# Minibinder edits against gamma-glutamylaminecyclotransferase

Target, gamma-glutamylaminecyclotransferase: MAHVFVYGTLKRGQPNHKVMLDGAHGSAVFRGRGRTAEPYPLVIAGEYNIPRLLQLPGRGRCVAGEIYEVDEKMLRFLDDFEGCPDLYQRTAVRVRVLEWEGGARPGDSLRCFVYSTATYAPEWVHLPYHDSYDSEGAHGLRYHPREAR

Starting binder: ELEEILRRLREYSNRGDWERVRREIERLRRFLRGSRDYRRVEISESEGRDGFREKITIEDWFRDERGRRVFATLRVVWVPEAKMLVISLRPRR

Folding the sequences together gives this model.
Amino acid sequence: MAHVFVYGTLKRGQPNHKVMLDGAHGSAVFRGRGRTAEPYPLVIAGEYNIPRLLQLPGRGRCVAGEIYEVDEKMLRFLDDFEGCPDLYQRTAVRVRVLEWEGGARPGDSLRCFVYSTATYAPEWVHLPYHDSYDSEGAHGLRYHPREAR
Amino acid sequence: ELEEILRRLREYSNRGDWERVRREIERLRRFLRGSRDYRRVEISESEGRDGFREKITIEDWFRDERGRRVFATLRVVWVPEAKMLVISLRPRR
């Protein structure tokens, strides 16, 4: 079992959350909410307004998200879903725990896997930096599901 | 020829010329399907978080940054909807 921190469309109430719920992909159990201990750029980029975490630690803001406990099958699915290692990379980050459920709290922080990219388009570093993502948020940049493209 | 296509792909992607990237990917695909010079070539498509992506994989002998011959996997991953192009060379042991 591993902890995965999700910050974008995989969060509850966001457009791709259903992939976390599909038992054919493996097991993912919601554990809590947190925020990255270090800042990272979270941008909304591309023609389809996709939230992307850039591998530039120390830049941007501490990013809010959700912590899931996943089995190895789900971790392999997520690696493929994220196009690892070519498009996004799975790295370990420290997450400050803000809410916890379903067992004993692991303390104030927890090491989690996160999917971020070092192969981003150069222009993305100049986009607005967010501290949280909501596909219907005030930014006005609506996520476009593949079927609507 | 492969080296020329890869050089142009890197150049066009670095300056954000995505139309030329698209055209060079099409040229690369046609070149590889018409060639029997490479030990193993795979061309595949998939969907993920960023939409449709095309993955071209060539396994053969290549030259690294220092000019040494290495047996390696060259991969070109193109995601038009995200304007992401990744070219990687990973040696096999």

All structures, gains, losses and ties described here were computed rather than measured.

## The binder's loops and neighboring strands

Mutant 1 combined R75→S and A82→V, and computed binding went up relative to the starting design. Binder R75, in the third strand, had formed a salt bridge with target D86. Serine hardly reached that residue, but binder K55 now paired with it. In a binder loop, A82 had only grazed target R52 and W124, whereas valine packed against target Y48, plausibly because its branched side chain offered the ring more nonpolar surface. Both edits were kept, making this the incumbent.

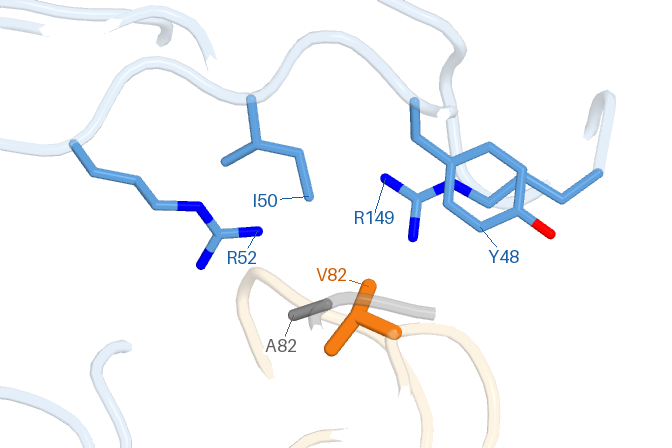
A82→V near target Y48, I50 and R52, with the old side chain gray, the new one orange and target residues blue. The close-ups each come from a single predicted structure, whose polar contacts are dashed; the discussion ignores those that don't recur across predictions.

Mutant 2 carried R49→M and E81→Q, both in loops, and was strongly disfavored by the calculation. In the incumbent, binder R49 formed a salt bridge with target E82, hydrogen-bonded to target Y88 and the backbones of P51 and F81, and packed against F81, E82 and Y88. Binder E81 paired with target R149. Both edits removed a charge, and the mutant could not be placed reliably on the target.

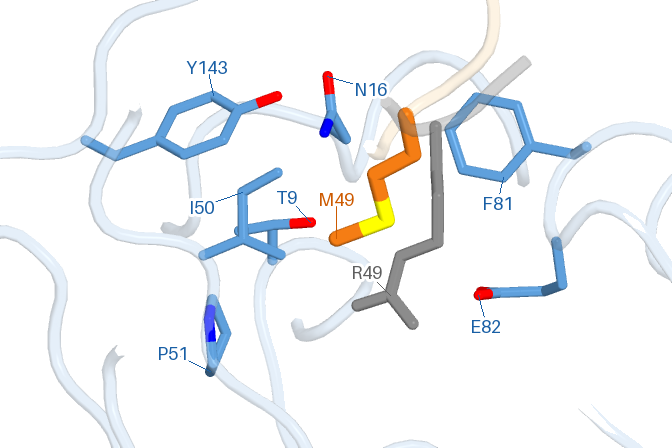
R49→M beside target P51, F81 and E82.

With R49→L and R53→L, mutant 3 was predicted to impair binding severely. Binder R53, in the second strand, had engaged target D80 through a salt bridge and a backbone hydrogen bond. Leucine can supply neither arginine's charge nor its side-chain hydrogen bonds, a likely reason that no dependable complex emerged.

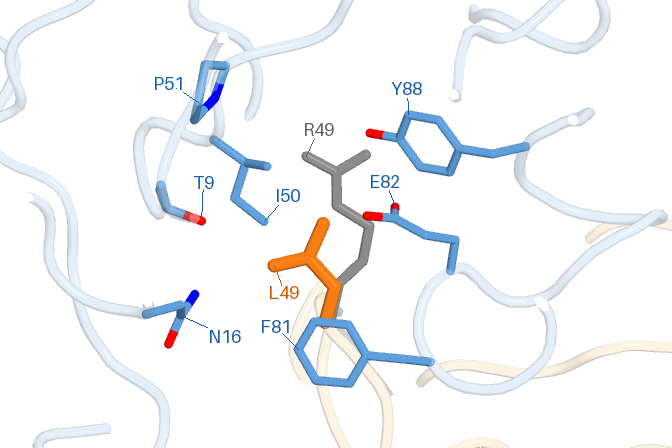
R49→L among target F81, E82 and Y88.

Mutant 4, D50→E with R90→T, left computed binding about the same. The longer acid in the binder's loop kept the salt bridge to target R52, packed on target L87 and Y88, and hydrogen-bonded to Y88. In the fourth strand, threonine gave up R90's contacts with target P85 and D86. Gain and loss may have canceled, and neither edit was kept.

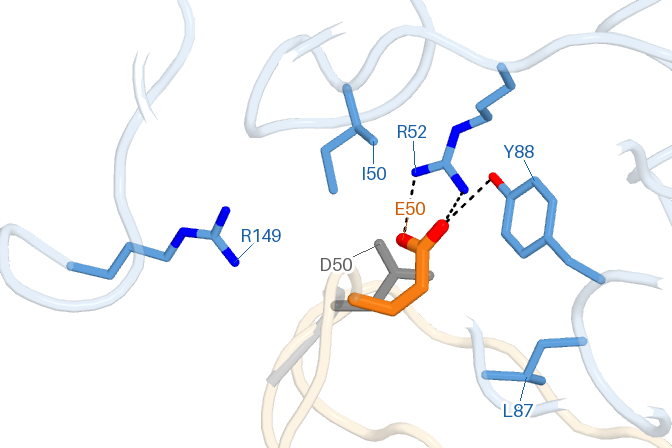
D50→E near target R52, L87 and Y88.

For mutant 5, R49→W with R90→N, the predicted effect was strongly negative. The binding pose was too uncertain to read. Since shortening binder R90 had been tolerated in mutant 4, suspicion fell on the tryptophan, which is bulky and cannot form a salt bridge with target E82.

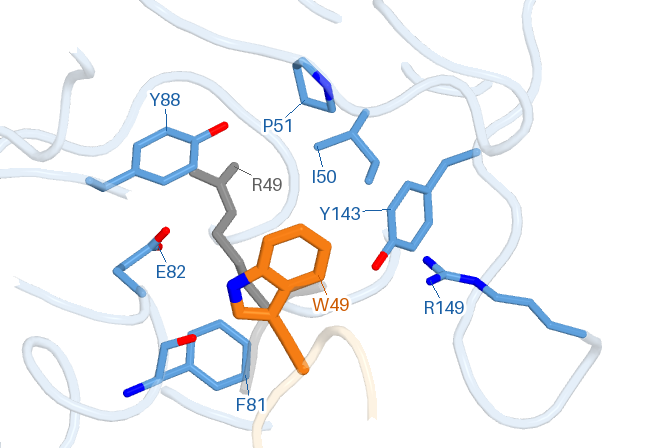
R49→W surrounded by target F81, E82 and Y88.

## Around target R146 and Y48

Mutant 6 introduced E47→M and K83→M, and computed binding went down. Methionine at binder position 47, in the first strand, still packed on target R146 but lost the glutamate's salt bridge. Binder K83 had only brushed target E47, and its replacement made no lasting contact. The lost charge pair with R146 was the likelier cause, though neither edit was tested alone.

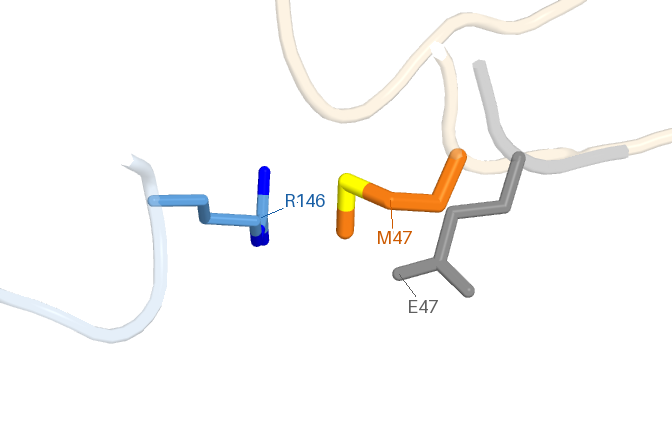
E47→M next to target R146.

Mutant 7, the lone reversion V82→A, was disfavored by the calculation. Alanine lost the packing on target Y48 and again only grazed target R52 and W124. Binder E81 returned to Y48 and binder M84 to W124, apparently without compensating. This isolated a predicted benefit of valine over alanine.

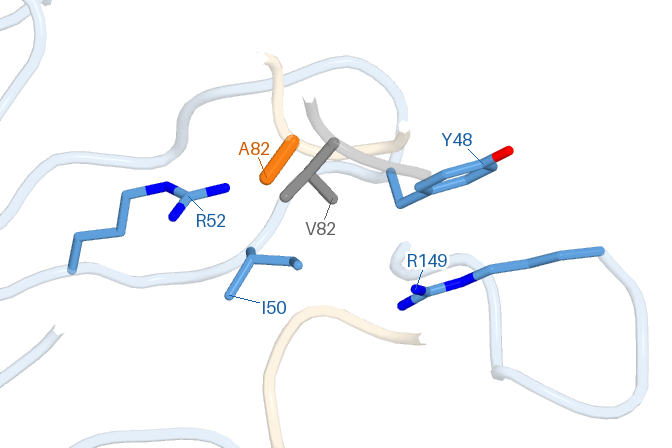
V82→A near target Y48, I50 and R52.

The predicted effect of R53→I with V82→E, mutant 8, was roughly neutral. Isoleucine traded the arginine's bonds to target D80 for packing on target L87. The new glutamate kept contact with target Y48, added I50 and formed a salt bridge with target R52. Binder R53 could therefore be replaced in this combination, perhaps because the glutamate made up the difference. The incumbent stayed.

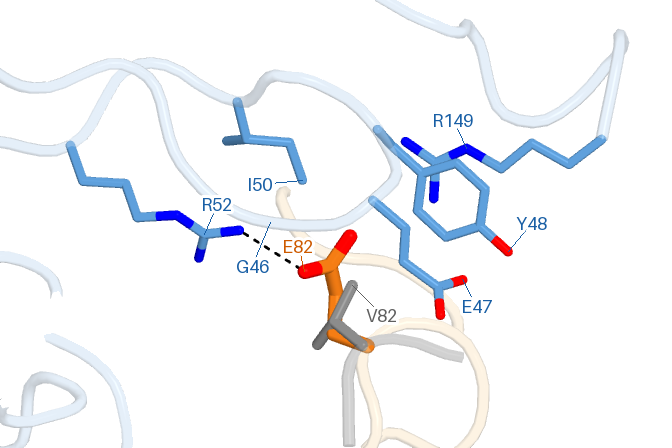
V82→E facing target Y48, I50 and R52.

## The binder's 49–51 loop and the sheet over target D86 and L87

Computed binding fell steeply in mutant 9, S46→R with R49→E, and no trustworthy pose remained. Binder S46, in the first strand, had made no lasting target contact, while the charge reversal at position 49 would set an acid against target E82. Every replacement of R49 had come with a second edit, but their shared outcome suggested that this site needed arginine's reach, charge and hydrogen bonding.

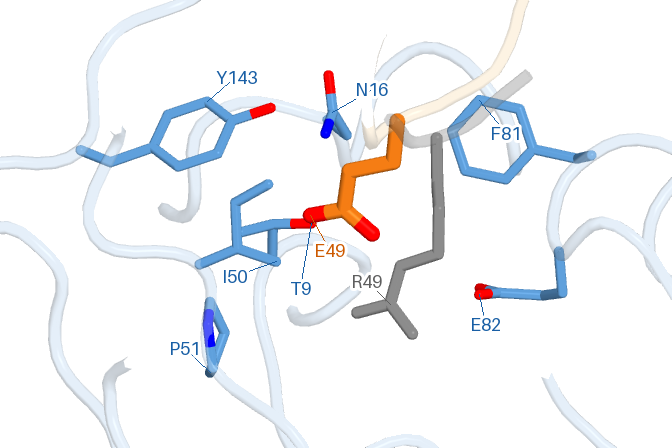
R49→E beside target P51, F81 and E82.

Mutant 10 paired K55→N with V86→R and was heavily disfavored by the calculation. Binder K55, in the second strand, had supplied a salt bridge to target D86, and binder V86, in the fourth, had packed on target T119. Losing the charge pair or crowding the valine's site could each explain the result, but the modelled complex was too uncertain to say.

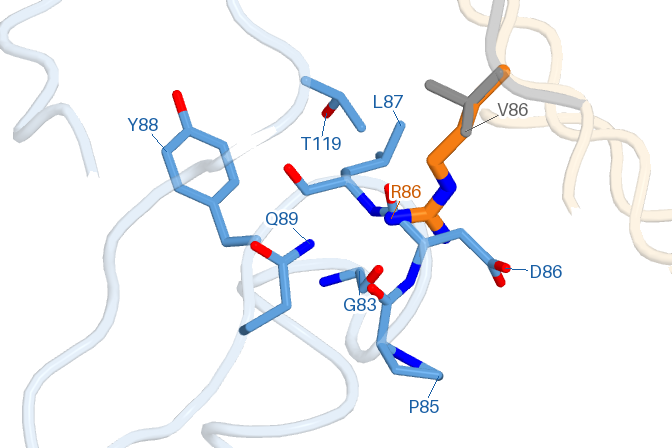
V86→R laid onto the incumbent's pose, near target D86, L87 and T119.

In mutant 11, R53→I and V79→A were predicted to impair binding. As in mutant 8, isoleucine left target D80 for L87. Binder V79, in the third strand, had packed on that same leucine, which alanine scarcely reached. The weaker nonpolar contact probably mattered, although the loss of D80, with no glutamate at binder position 82 to offset it, may also have contributed.

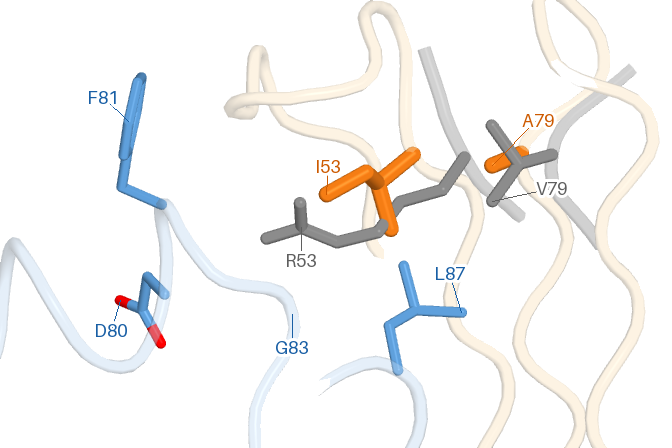
R53→I and V79→A near target D80, F81 and L87.

G51→D and V79→I gave mutant 12 a large negative predicted effect, with no credible pose. Binder G51 had made only glancing contact with target R146 and R149, so the contacts did not explain the drop. The loop may have needed glycine's backbone freedom, or isoleucine may have been too large against target L87.

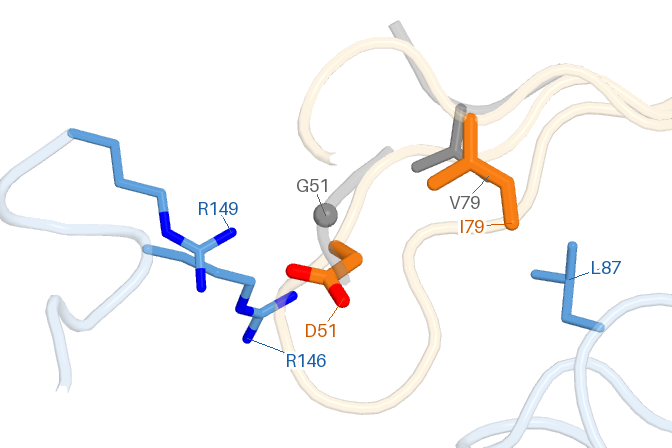
G51→D and V79→I laid onto the incumbent's pose, near target L87, R146 and R149.

## The binder's fourth strand

Mutant 13 carried only M84→E, which was predicted to improve binding. Methionine had packed on target L87, whereas glutamate formed a salt bridge with target R52, which lost its pairing with binder D50. Binder R53 gained contacts with target F81 and L87, and binder S75 hydrogen-bonded to target D86. The site appeared to suit a long polar side chain, and this mutant became the incumbent.

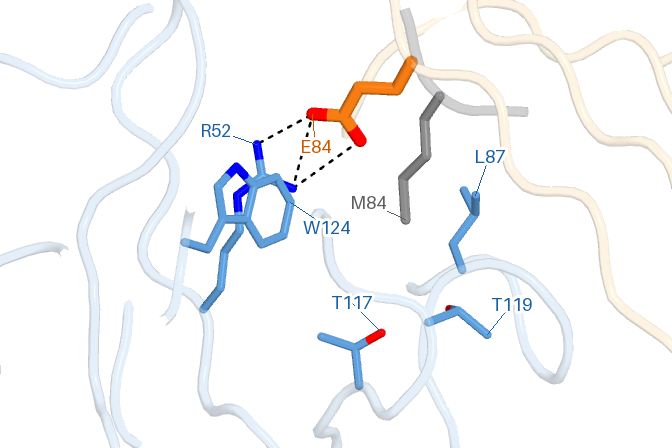
M84→E near target R52, L87 and W124.

With K83→H and V86→K, computed binding went down in mutant 14. Binder K83 had by now formed a salt bridge with target E47, which histidine replaced with a hydrogen bond and packing. Lysine at binder position 86 kept contact with target T119 and bonded to its backbone, but lost valine's packing on target L87. Together with mutant 10, this hinted that a long basic residue fit there poorly, though both mutants also lost a lysine's salt bridge.

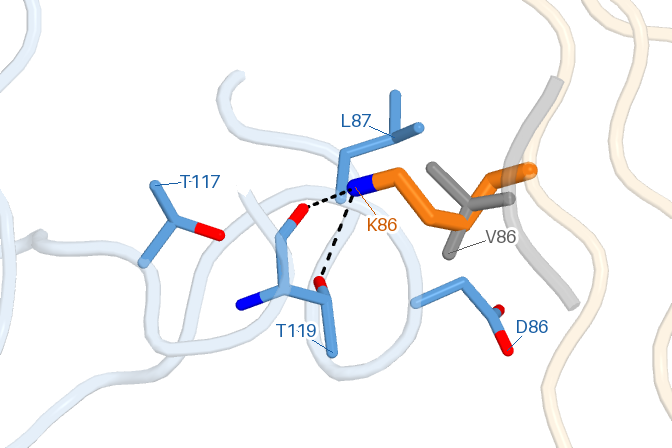
V86→K beside target L87 and T119.

Mutant 15, K55→R with E84→R, was favored by the calculation, and both edits were kept. Binder R55 preserved the salt bridge to target D86. Binder R84 gave up the pairing with target R52 and lay close to that like charge. However, it packed on target L87 and W124 and hydrogen-bonded to target T117, T119 and the backbones of L87 and T119. These contacts may have outweighed the repulsion, although R55's share could not be separated.

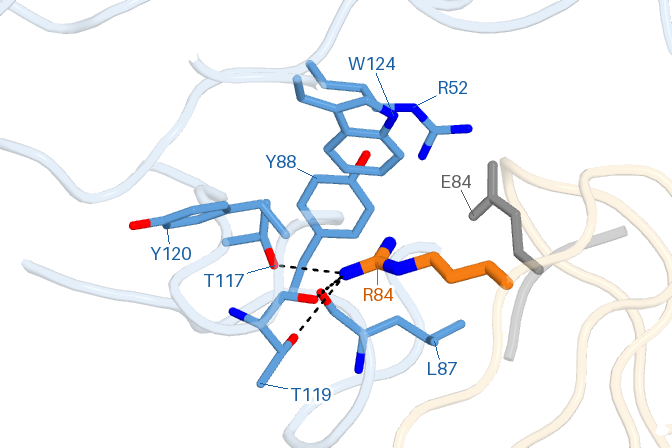
E84→R among target R52, L87, T117, T119 and W124.

## The interface as a whole

Mutant 15 was the best design overall, differing from the start by K55→R, R75→S, A82→V and M84→R. Its predicted binding was far better than the starting design's, and its interface was modelled with confidence.

Final binder: ELEEILRRLREYSNRGDWERVRREIERLRRFLRGSRDYRRVEISESEGRDGFRERITIEDWFRDERGRRVFATLSVVWVPEVKRLVISLRPRR

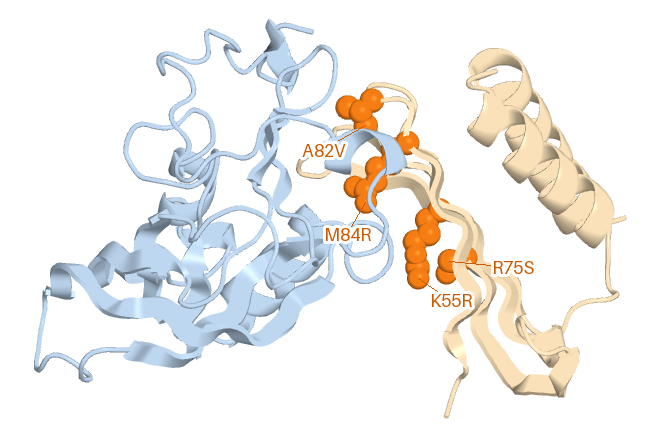
The final complex, with the target pale blue, the binder pale orange and side chains that differ from the start as orange spheres.

The predictions favored, above all, arginine at binder position 49, reaching target E82 among F81, Y88 and Y7. They also favored complementary charges around it: acids at binder 47 and 81 for target R146, an acid at binder 50 for target R52, and a base at binder 55 for target D86. Binder R53 and R90 added salt bridges to target D80 and D86, but each was replaceable in one combination.

The preferred nonpolar contacts came from valines, with binder 77 and 79 on target L87, binder 82 on target Y48 and binder 86 on target T119. At binder 84, long polar side chains of either charge fared better than methionine, with arginine in the best design.

The calculations argued against alanine at binder 82 and, on the evidence of paired edits only, against replacing binder R49 or G51, resizing V79, removing the charges at 47 or 55, or placing a long basic residue at 86.